Designing a minibinder against a nucleoside deaminase

The starting design is a helical minibinder of 63 residues, set against a nucleoside deaminase from Alicyclobacillus fastidiosus. All structures and binding effects described here come from computation, not from measurement.

Target sequence: MPTGAVLVNENKAIVYRGRNRVNEIYAPEYQTCSNRLAHAEINVLLQVRQTDSDTVSSHVLHTTTEPCVLCFGAIVMSGVRSIRYAASDPVAGGTGLSKSTNTFILNRNINIQQAPKILSKV

Starting binder sequence: MSSFKYFLEMFAEDYSDDEAKTIFVELIGMAYGLSDEDVERILKDNPDSWDDLIDDLIEVINN

Co-folded model of the target and the binder:
């Protein structure tokens, strides 16, 4: 299943959207493409300006696939505190890092919820 | 369909039906790289049932 992501604010509105652009040749302003870091979650989080960085703690990042180690680290640094994903990734998934002994990660208290595999129908 | 109902139940705790439909369509639209126009059209039609919404998405994905 392909990877997409959306960031939803406290009023339940989508404020940013992103898709995997690793193999794409174009990206709009504040997104990236044509590199191995151009994951859907990264392309959402890159759109958050520093002046808005305090507001994302009340937002929810929805993604179709469990964030990998790269994207989980980006979530930790972004200030987003809630993520929901549909499909687990037993090979590259990084949400297990929330249980690390690293106090920086632990103090983020990131809420992680997995939705069912509804996306297998689409 | 059973996994689809479970997805709806998780969304229903935090989102209205219309909010959940919007998030779902936008999320799948991003995953499959659908045009903004196709996503807006599906959402503007605002199908009454989740089955109709999924059928609209599948049609656009396959075309």
């Amino acid at each position: 299943m392909p990877t997409g992501a959306v960031l939803v604010n406290e009023n339940k509105a989508i404020v940013y959207r992103g898709r995997n652009r690793v193999n794409e040749i174009y990206a709009p302003e504040y997104q990236t493409c044509s590199n191995r870091l151009a994951h859907a979650e990264i392309n959402v989080l890159l759109q958050v300006r520093q002046t808005d960085s305090d507001t994302v703690s009340s937002h929810v990042l929805h993604t179709t696939t469990e964030p990998c180690v790269l994207c989980f680290g980006a979530i930790v640094m972004s200030g987003v505190r809630s993520i929901r994903y549909a499909a687990s990734d037993p090979v590259a998934g990084g949400t297990g890092l929330s249980k690390s002994t690293n106090t920086f990660i632990l103090n983020r208290n990131i809420n992680i919820q997995q939705a069912p595999k509804i996306l297998s129908k689409v | 369909m059973s996994s689809f109902k479970y997805f709806l139940e998780m969304f229903a705790e935090d989102y209205s039906d219309d909010e959940a439909k919007t998030i779902f369509v936008e999320l799948i639209g991003m995953a499959y790289g659908l045009s903004d126009e196709d996503v807006e059209r599906i959402l503007k039609d605002n199908p009454d049932s989740w089955d109709d919404l999924i059928d609209d998405l599948i049609e656009v994905i396959n075309n």

The binder's first two helices make most of the contacts. On helix 1, Phe4, Tyr6 and Phe7 lie against target residues Ala115, Pro116 and Ile118, while Asp14 forms a salt bridge with target Arg84. Binder Phe11, Tyr15, Ile23 and Leu27 gather around His62, on one of the target's strands. Helix 2 runs from target Lys12 to target Pro2 and Val122, and binder Glu26 and Asp36 both pair with target Arg17.

Each mutant is built on and compared with the parent, meaning the best design so far. The starting design is the first parent.

Mutant 1. A31I is predicted to diminish binding sharply. In the parent, Ala31 on helix 2 rests against target Pro2, whereas the mutant cannot be placed on the target with confidence. Isoleucine is larger and branches close to the backbone, so it probably does not fit where the helix approaches the target so closely. The mutation is dropped.

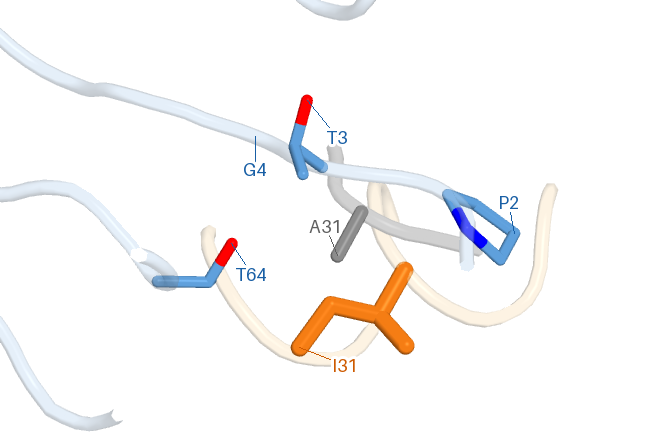
A31I near target Pro2, Thr3, Gly4 and Thr64, with the old side chain in gray, the new one in orange and target residues in blue. These views use one predicted model apiece and draw its polar contacts as dashes; a bond that most other predictions lack is treated as absent in the text.

Mutant 2. Together, I23S and F24Y bring a large predicted loss of binding. On the parent's helix 2, Ile23 nestles among target Val8, Ile14 and His62, and Phe24 meets target Leu119. The mutant yields no reliable pose. Serine removes much of a nonpolar side chain and tyrosine adds a hydroxyl, and either could be costly against greasy neighbours. Neither is kept.

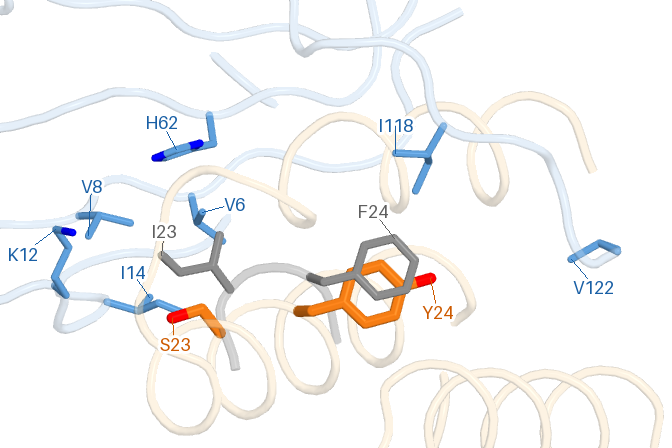
I23S and F24Y, with target Val8, Ile14, His62, Ile118 and Val122.

Mutant 3. With I28V, predicted binding stays about the same. Ile28 on helix 2 touches target Leu119 and Val122, but valine, one carbon shorter, keeps no lasting contact. Binder Phe11 also slips off target His62. The packing at position 28 therefore seems to contribute little, and the parent is retained.

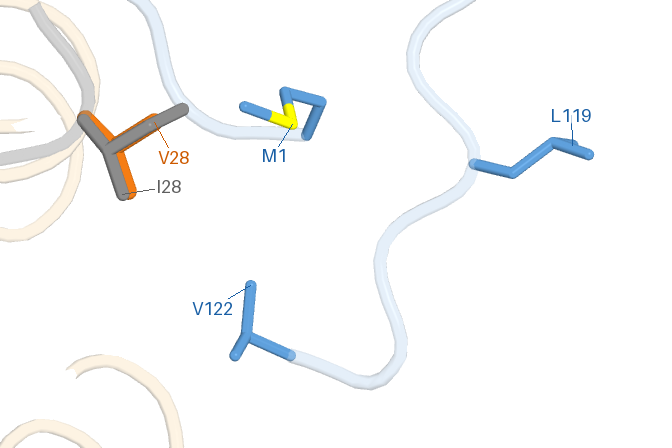
I28V beside target Met1, Leu119 and Val122.

Mutant 4. The pair M1L and F7K is predicted to diminish binding. Binder position 1 has no steady hold on the target before or after. On helix 1, Phe7 lies against target Ala115 and Ile118, and lysine loses both contacts, although binder Ala31 gains one with target Thr3. Trading an aromatic ring for a charge on a nonpolar surface is the likelier cause, but the mutations are not tested separately. Both are discarded.

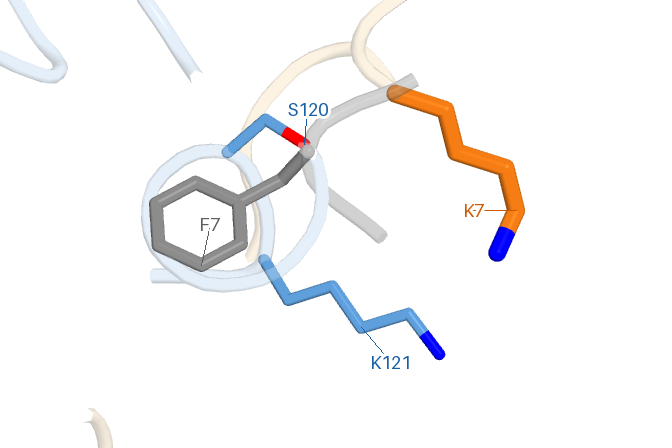
F7K near target Ser120 and Lys121, with the old binder laid onto the new pose.

Mutant 5. Predicted binding falls steeply with Y32I. Tyr32 on helix 2 packs against target Pro2 and Val122 and hydrogen bonds to the Val122 backbone. Isoleucine keeps none of this, and a new contact between binder Ala31 and target Thr3 does not compensate. The site appears to need the reach of a ring, and perhaps the hydroxyl too, so Tyr32 stays.

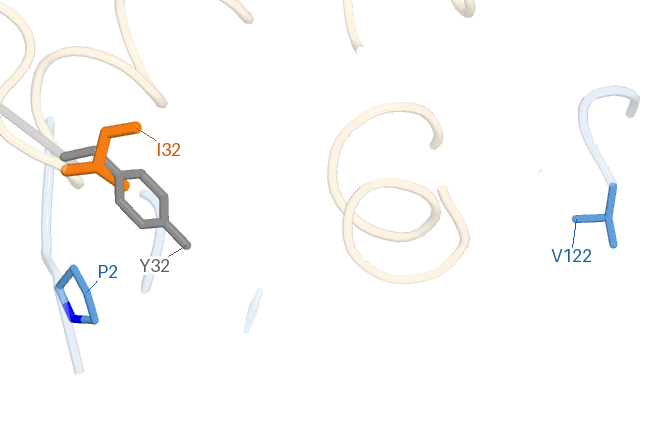
Y32I with target Pro2 and Val122.

Mutant 6. D36E is predicted to leave binding essentially unchanged. Asp36 on helix 3 forms a salt bridge with target Arg17, which the longer glutamate fails to maintain despite having the same charge. Meanwhile, binder Met10 picks up target Arg84. Either the bridge is worth little, as is common for exposed ion pairs, or the new contact offsets it. The parent stands.

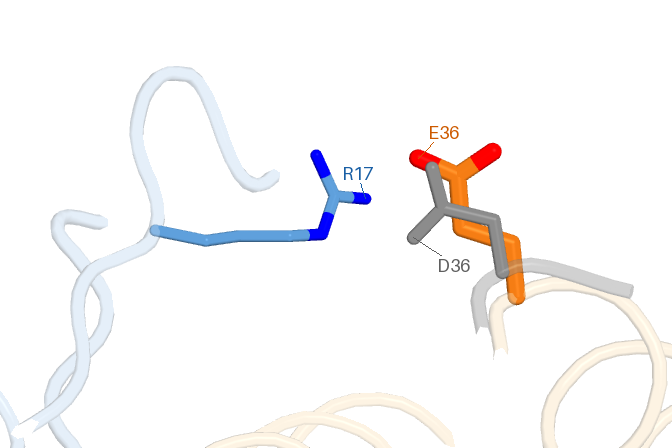
D36E and target Arg17.

Mutant 7. Combining Y6E with Y32W is expected to diminish binding. Glu6 on helix 1 still touches target Pro116, as the tyrosine does. Trp32 preserves the packing against target Pro2 and Val122 but loses the backbone hydrogen bond, and binder Ala31 gains target Thr3. The decline is milder than with Y32I, which fits a ring doing part of the job, though the glutamate's share is unknown. Neither mutation is carried forward.

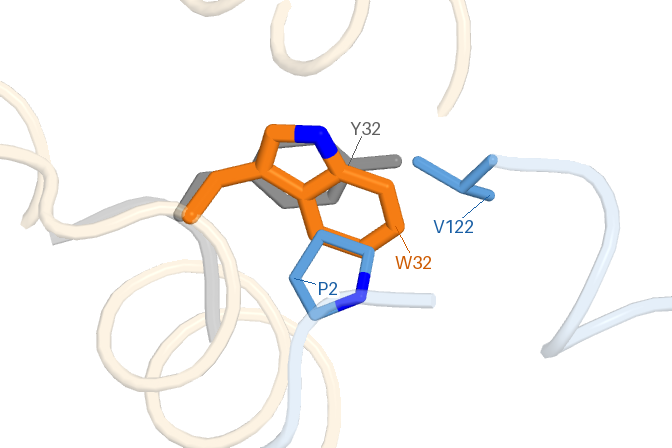
Y32W next to target Pro2 and Val122.

Mutant 8. On its own, I23H is predicted to diminish binding severely. Ile23's contacts with target Val8, Ile14 and His62 give way to a complex with no trustworthy pose. Histidine is flat and polar, and probably a poor match for this largely hydrophobic patch. Read alongside mutant 2, the result suggests that position 23 needs a nonpolar side chain, and isoleucine remains.

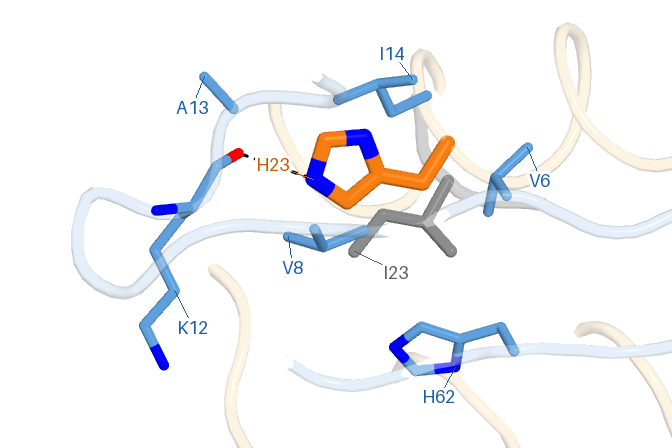
I23H among target Val6, Val8, Lys12, Ile14 and His62.

Mutant 9. A large drop in predicted binding follows Y15W. From the loop between helices 1 and 2, Tyr15 leans on target Lys12 and His62 and hydrogen bonds to the histidine. With tryptophan, the binder's placement becomes uncertain. The double ring is bulkier and lacks the hydroxyl, so crowding, loss of the bond or both may be responsible. The parent keeps Tyr15.

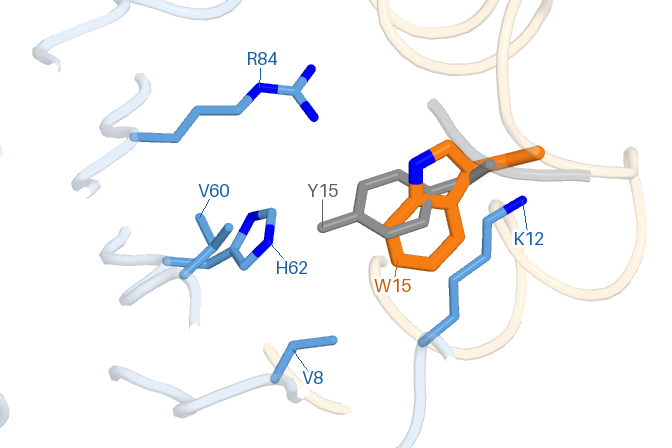
Y15W with target Val8, Lys12, Val60, His62 and Arg84.

Mutant 10. E19A is predicted to diminish binding. Glu19, early in helix 2, lies along target Lys12, which alanine only grazes. Binder Phe4 also loses target Ile118. Although the parent shows no salt bridge here, a long acidic side chain plausibly offers the lysine both packing surface and a favorable charge. Glutamate is retained.

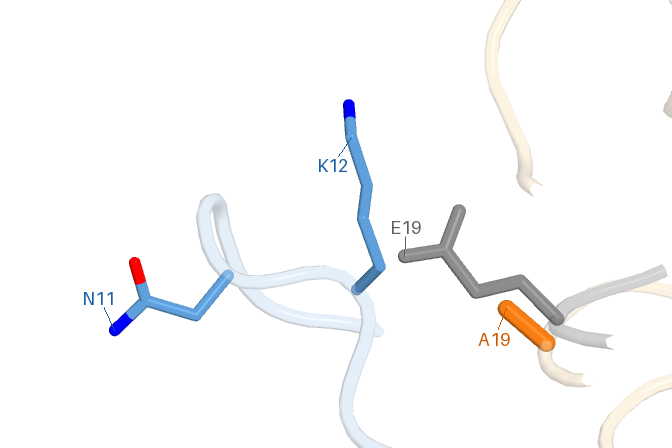
E19A near target Asn11 and Lys12.

Mutant 11. S3M makes no appreciable difference to predicted binding. Ser3, in the loop before helix 1, only brushes target Lys117 and Ile118, and methionine finds no stable partner. Binder Phe24 also parts from target Leu119. A larger nonpolar side chain apparently gains nothing when it has no surface to settle on, and the mutation is not adopted.

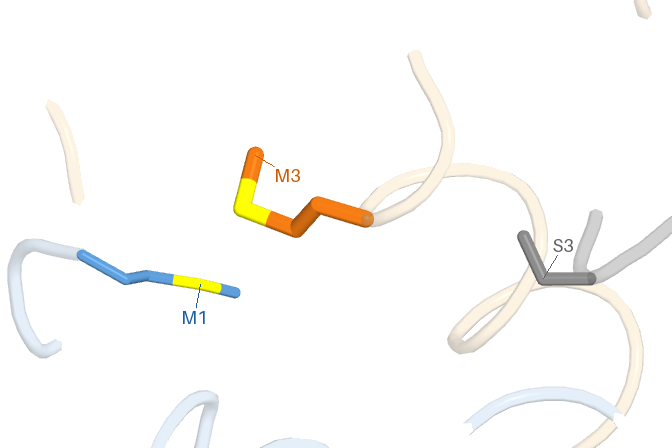
S3M near target Met1, with the old binder laid onto the new pose.

Mutant 12. Binding is predicted to hold roughly level with F24L. The smaller leucine on helix 2 gives up the contact that Phe24 makes with target Leu119. As in mutants 3 and 11, losing touch with that residue seems to cost little, which marks it as a minor part of the site. The parent is unchanged.

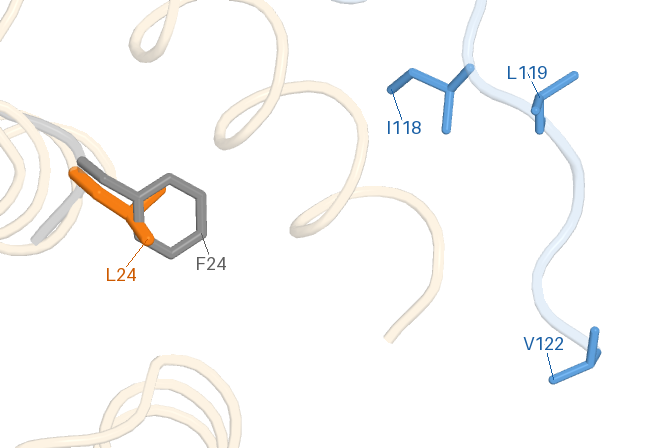
F24L beside target Ile118, Leu119 and Val122.

Mutant 13. The prediction for F11S is diminished binding. Phe11 on helix 1 sits against target His62, which serine does not reach. Binder Met10 gains target Arg84 and binder Ala31 gains target Thr3, yet these do not make up the difference. A small polar residue may leave a gap in the cluster of binder side chains around the histidine. The mutation is set aside.

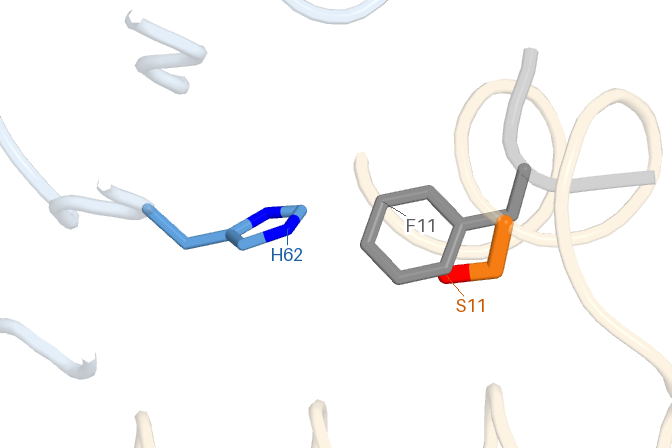
F11S and target His62.

Mutant 14. F11I is predicted to boost binding. Isoleucine touches target His62 more lightly than phenylalanine does, but the contacts of helix 1 shift. Binder Phe7 gains target Thr64 and Ala86, and binder Met10 gains target Arg84. Binder Phe4 and Phe7 leave target Ile118, and Phe24 leaves target Leu119.

Met10 makes the same gain with serine at position 11, so that contact alone is an unlikely explanation. Isoleucine may be compact enough to let the helix resettle while keeping the nonpolar bulk that serine lacks. This mutant becomes the parent.

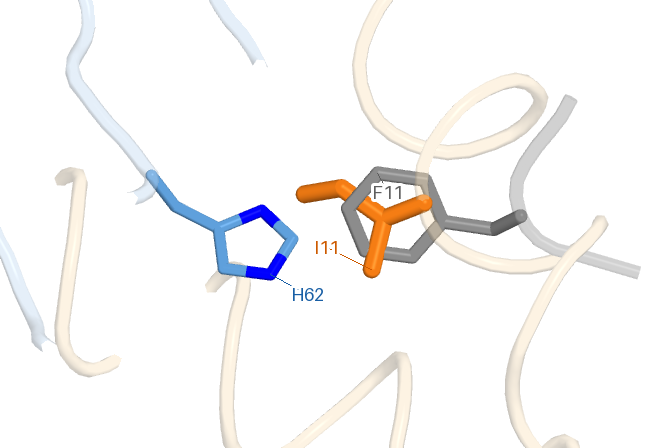
F11I and target His62.

Mutant 15. Adding L27A brings a predicted boost in binding. In the parent, Leu27 on helix 2 presses on target Gly4, Ala5, Val6, His62, Thr63 and Thr64, and alanine keeps only Val6. On helix 1, however, Phe7 and Met10 both reach target Tyr85, and Tyr6 hydrogen bonds to the backbone of target Lys117. The leucine may have been propping the binder away from the target's strands, a reminder that a side chain can touch many residues without fitting well. L27A joins F11I in the parent.

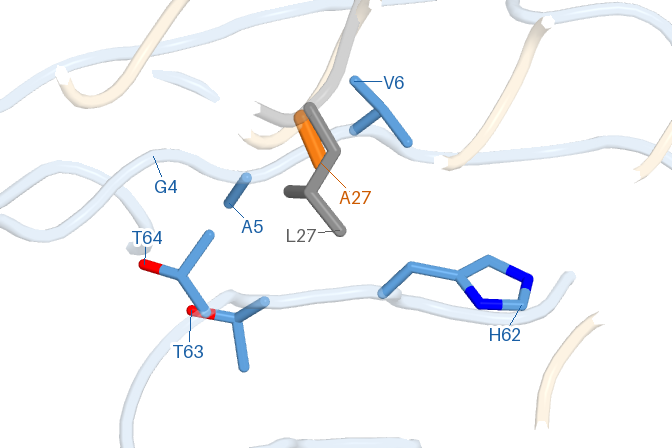
L27A facing target Gly4, Ala5, Val6, His62, Thr63 and Thr64.

Mutant 16. M10T is predicted to diminish binding greatly. Met10 on helix 1 now spreads across target Arg84, Tyr85, Gln113, Gln114, Ala115 and Pro116, while threonine merely skims Arg84. Binder Tyr6 also loses its packing and hydrogen bond with target Lys117, and binder Phe7 loses target Tyr85. A long, flexible side chain seems to anchor this helix in a way that short, branched threonine cannot. Met10 stays.

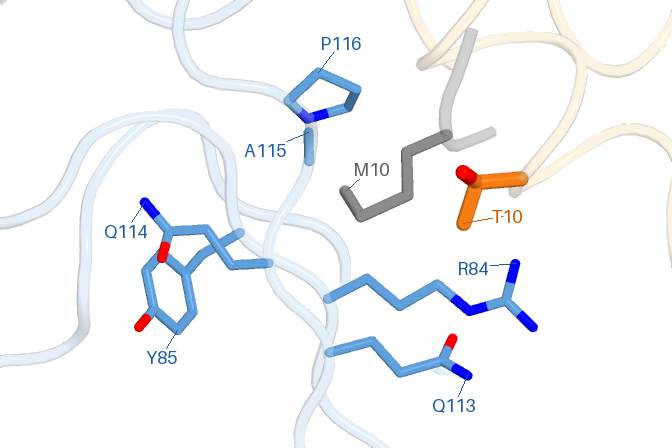
M10T with target Arg84, Tyr85 and Gln113 through Pro116.

Mutant 17. Y6G and E26W together are predicted to boost binding. On helix 1, Tyr6 contacts target Pro116, Lys117 and Ile118 and hydrogen bonds to the Lys117 backbone, whereas glycine makes only glancing contact with Ala115 and Pro116. On helix 2, Trp26 keeps the glutamate's contact with target Ile14 and replaces the salt bridge to target Arg17 with packing. Binder Ala31 also gains target Thr64.

Tryptophan's broad ring is well suited to lying against isoleucine and arginine, and removing the tyrosine might let helix 1 sit differently. Neither mutation is tested alone, so the gain belongs to the pair, and both are kept.

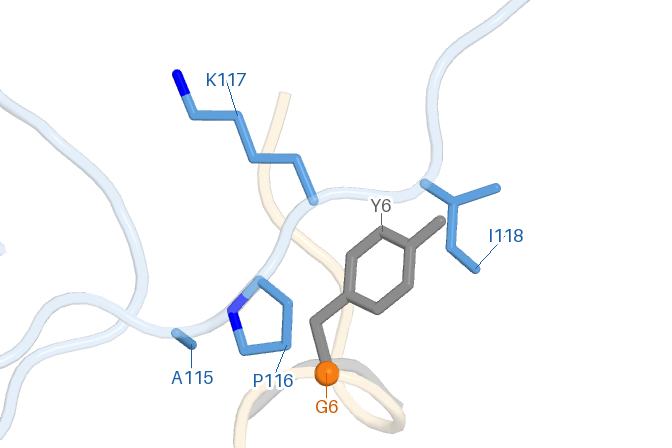
Y6G beside target Ala115, Pro116, Lys117 and Ile118.

The best design overall is mutant 17, which carries Y6G, F11I, E26W and L27A. It is predicted to bind far better than the starting design, and its interface is modelled with confidence.

Final binder sequence: MSSFKGFLEMIAEDYSDDEAKTIFVWAIGMAYGLSDEDVERILKDNPDSWDDLIDDLIEVINN

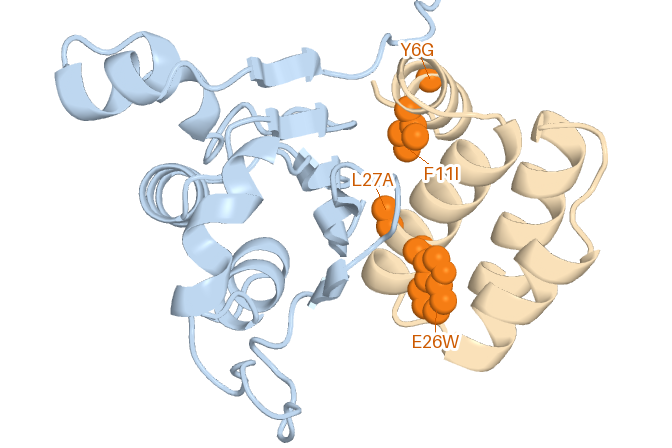
The whole final complex, with the target in pale blue, the binder in pale orange and the side chains that differ from the start as orange spheres.

Against this target, the predictions favor close, mostly nonpolar packing over the strands and their neighbouring loops. Binder position 23 suits isoleucine, set against target Val8, Ile14 and His62. Position 10 suits a long, flexible methionine spanning target Arg84, Tyr85 and Gln113 through Ala115, with binder Phe7 nearby on target Thr64, Tyr85 and Ala86. Tyrosine is preferred at position 15, beside target His62, and at position 32, beside target Pro2, although neither retains its starting hydrogen bond in the final model.

Size needs matching to each site. The predictions favor a medium-sized hydrophobic residue at binder position 11 and small alanines at 27 and 31. Glutamate at 19 suits target Lys12, and tryptophan at 26 suits target Ile14 and Arg17, though it is supported only in combination with glycine at 6. Binder Met30 covers target Arg17 through Arg19 but is never varied. The substitutions tried singly at binder positions 3, 24, 28 and 36 matter little.

The predictions argue against polar residues at binder positions 11 and 23, extra bulk at 15 and 31, shorter side chains at 10 and 19, and loss of the ring at 32. A charge at position 7 is also suspect, though it is seen only in a double mutant.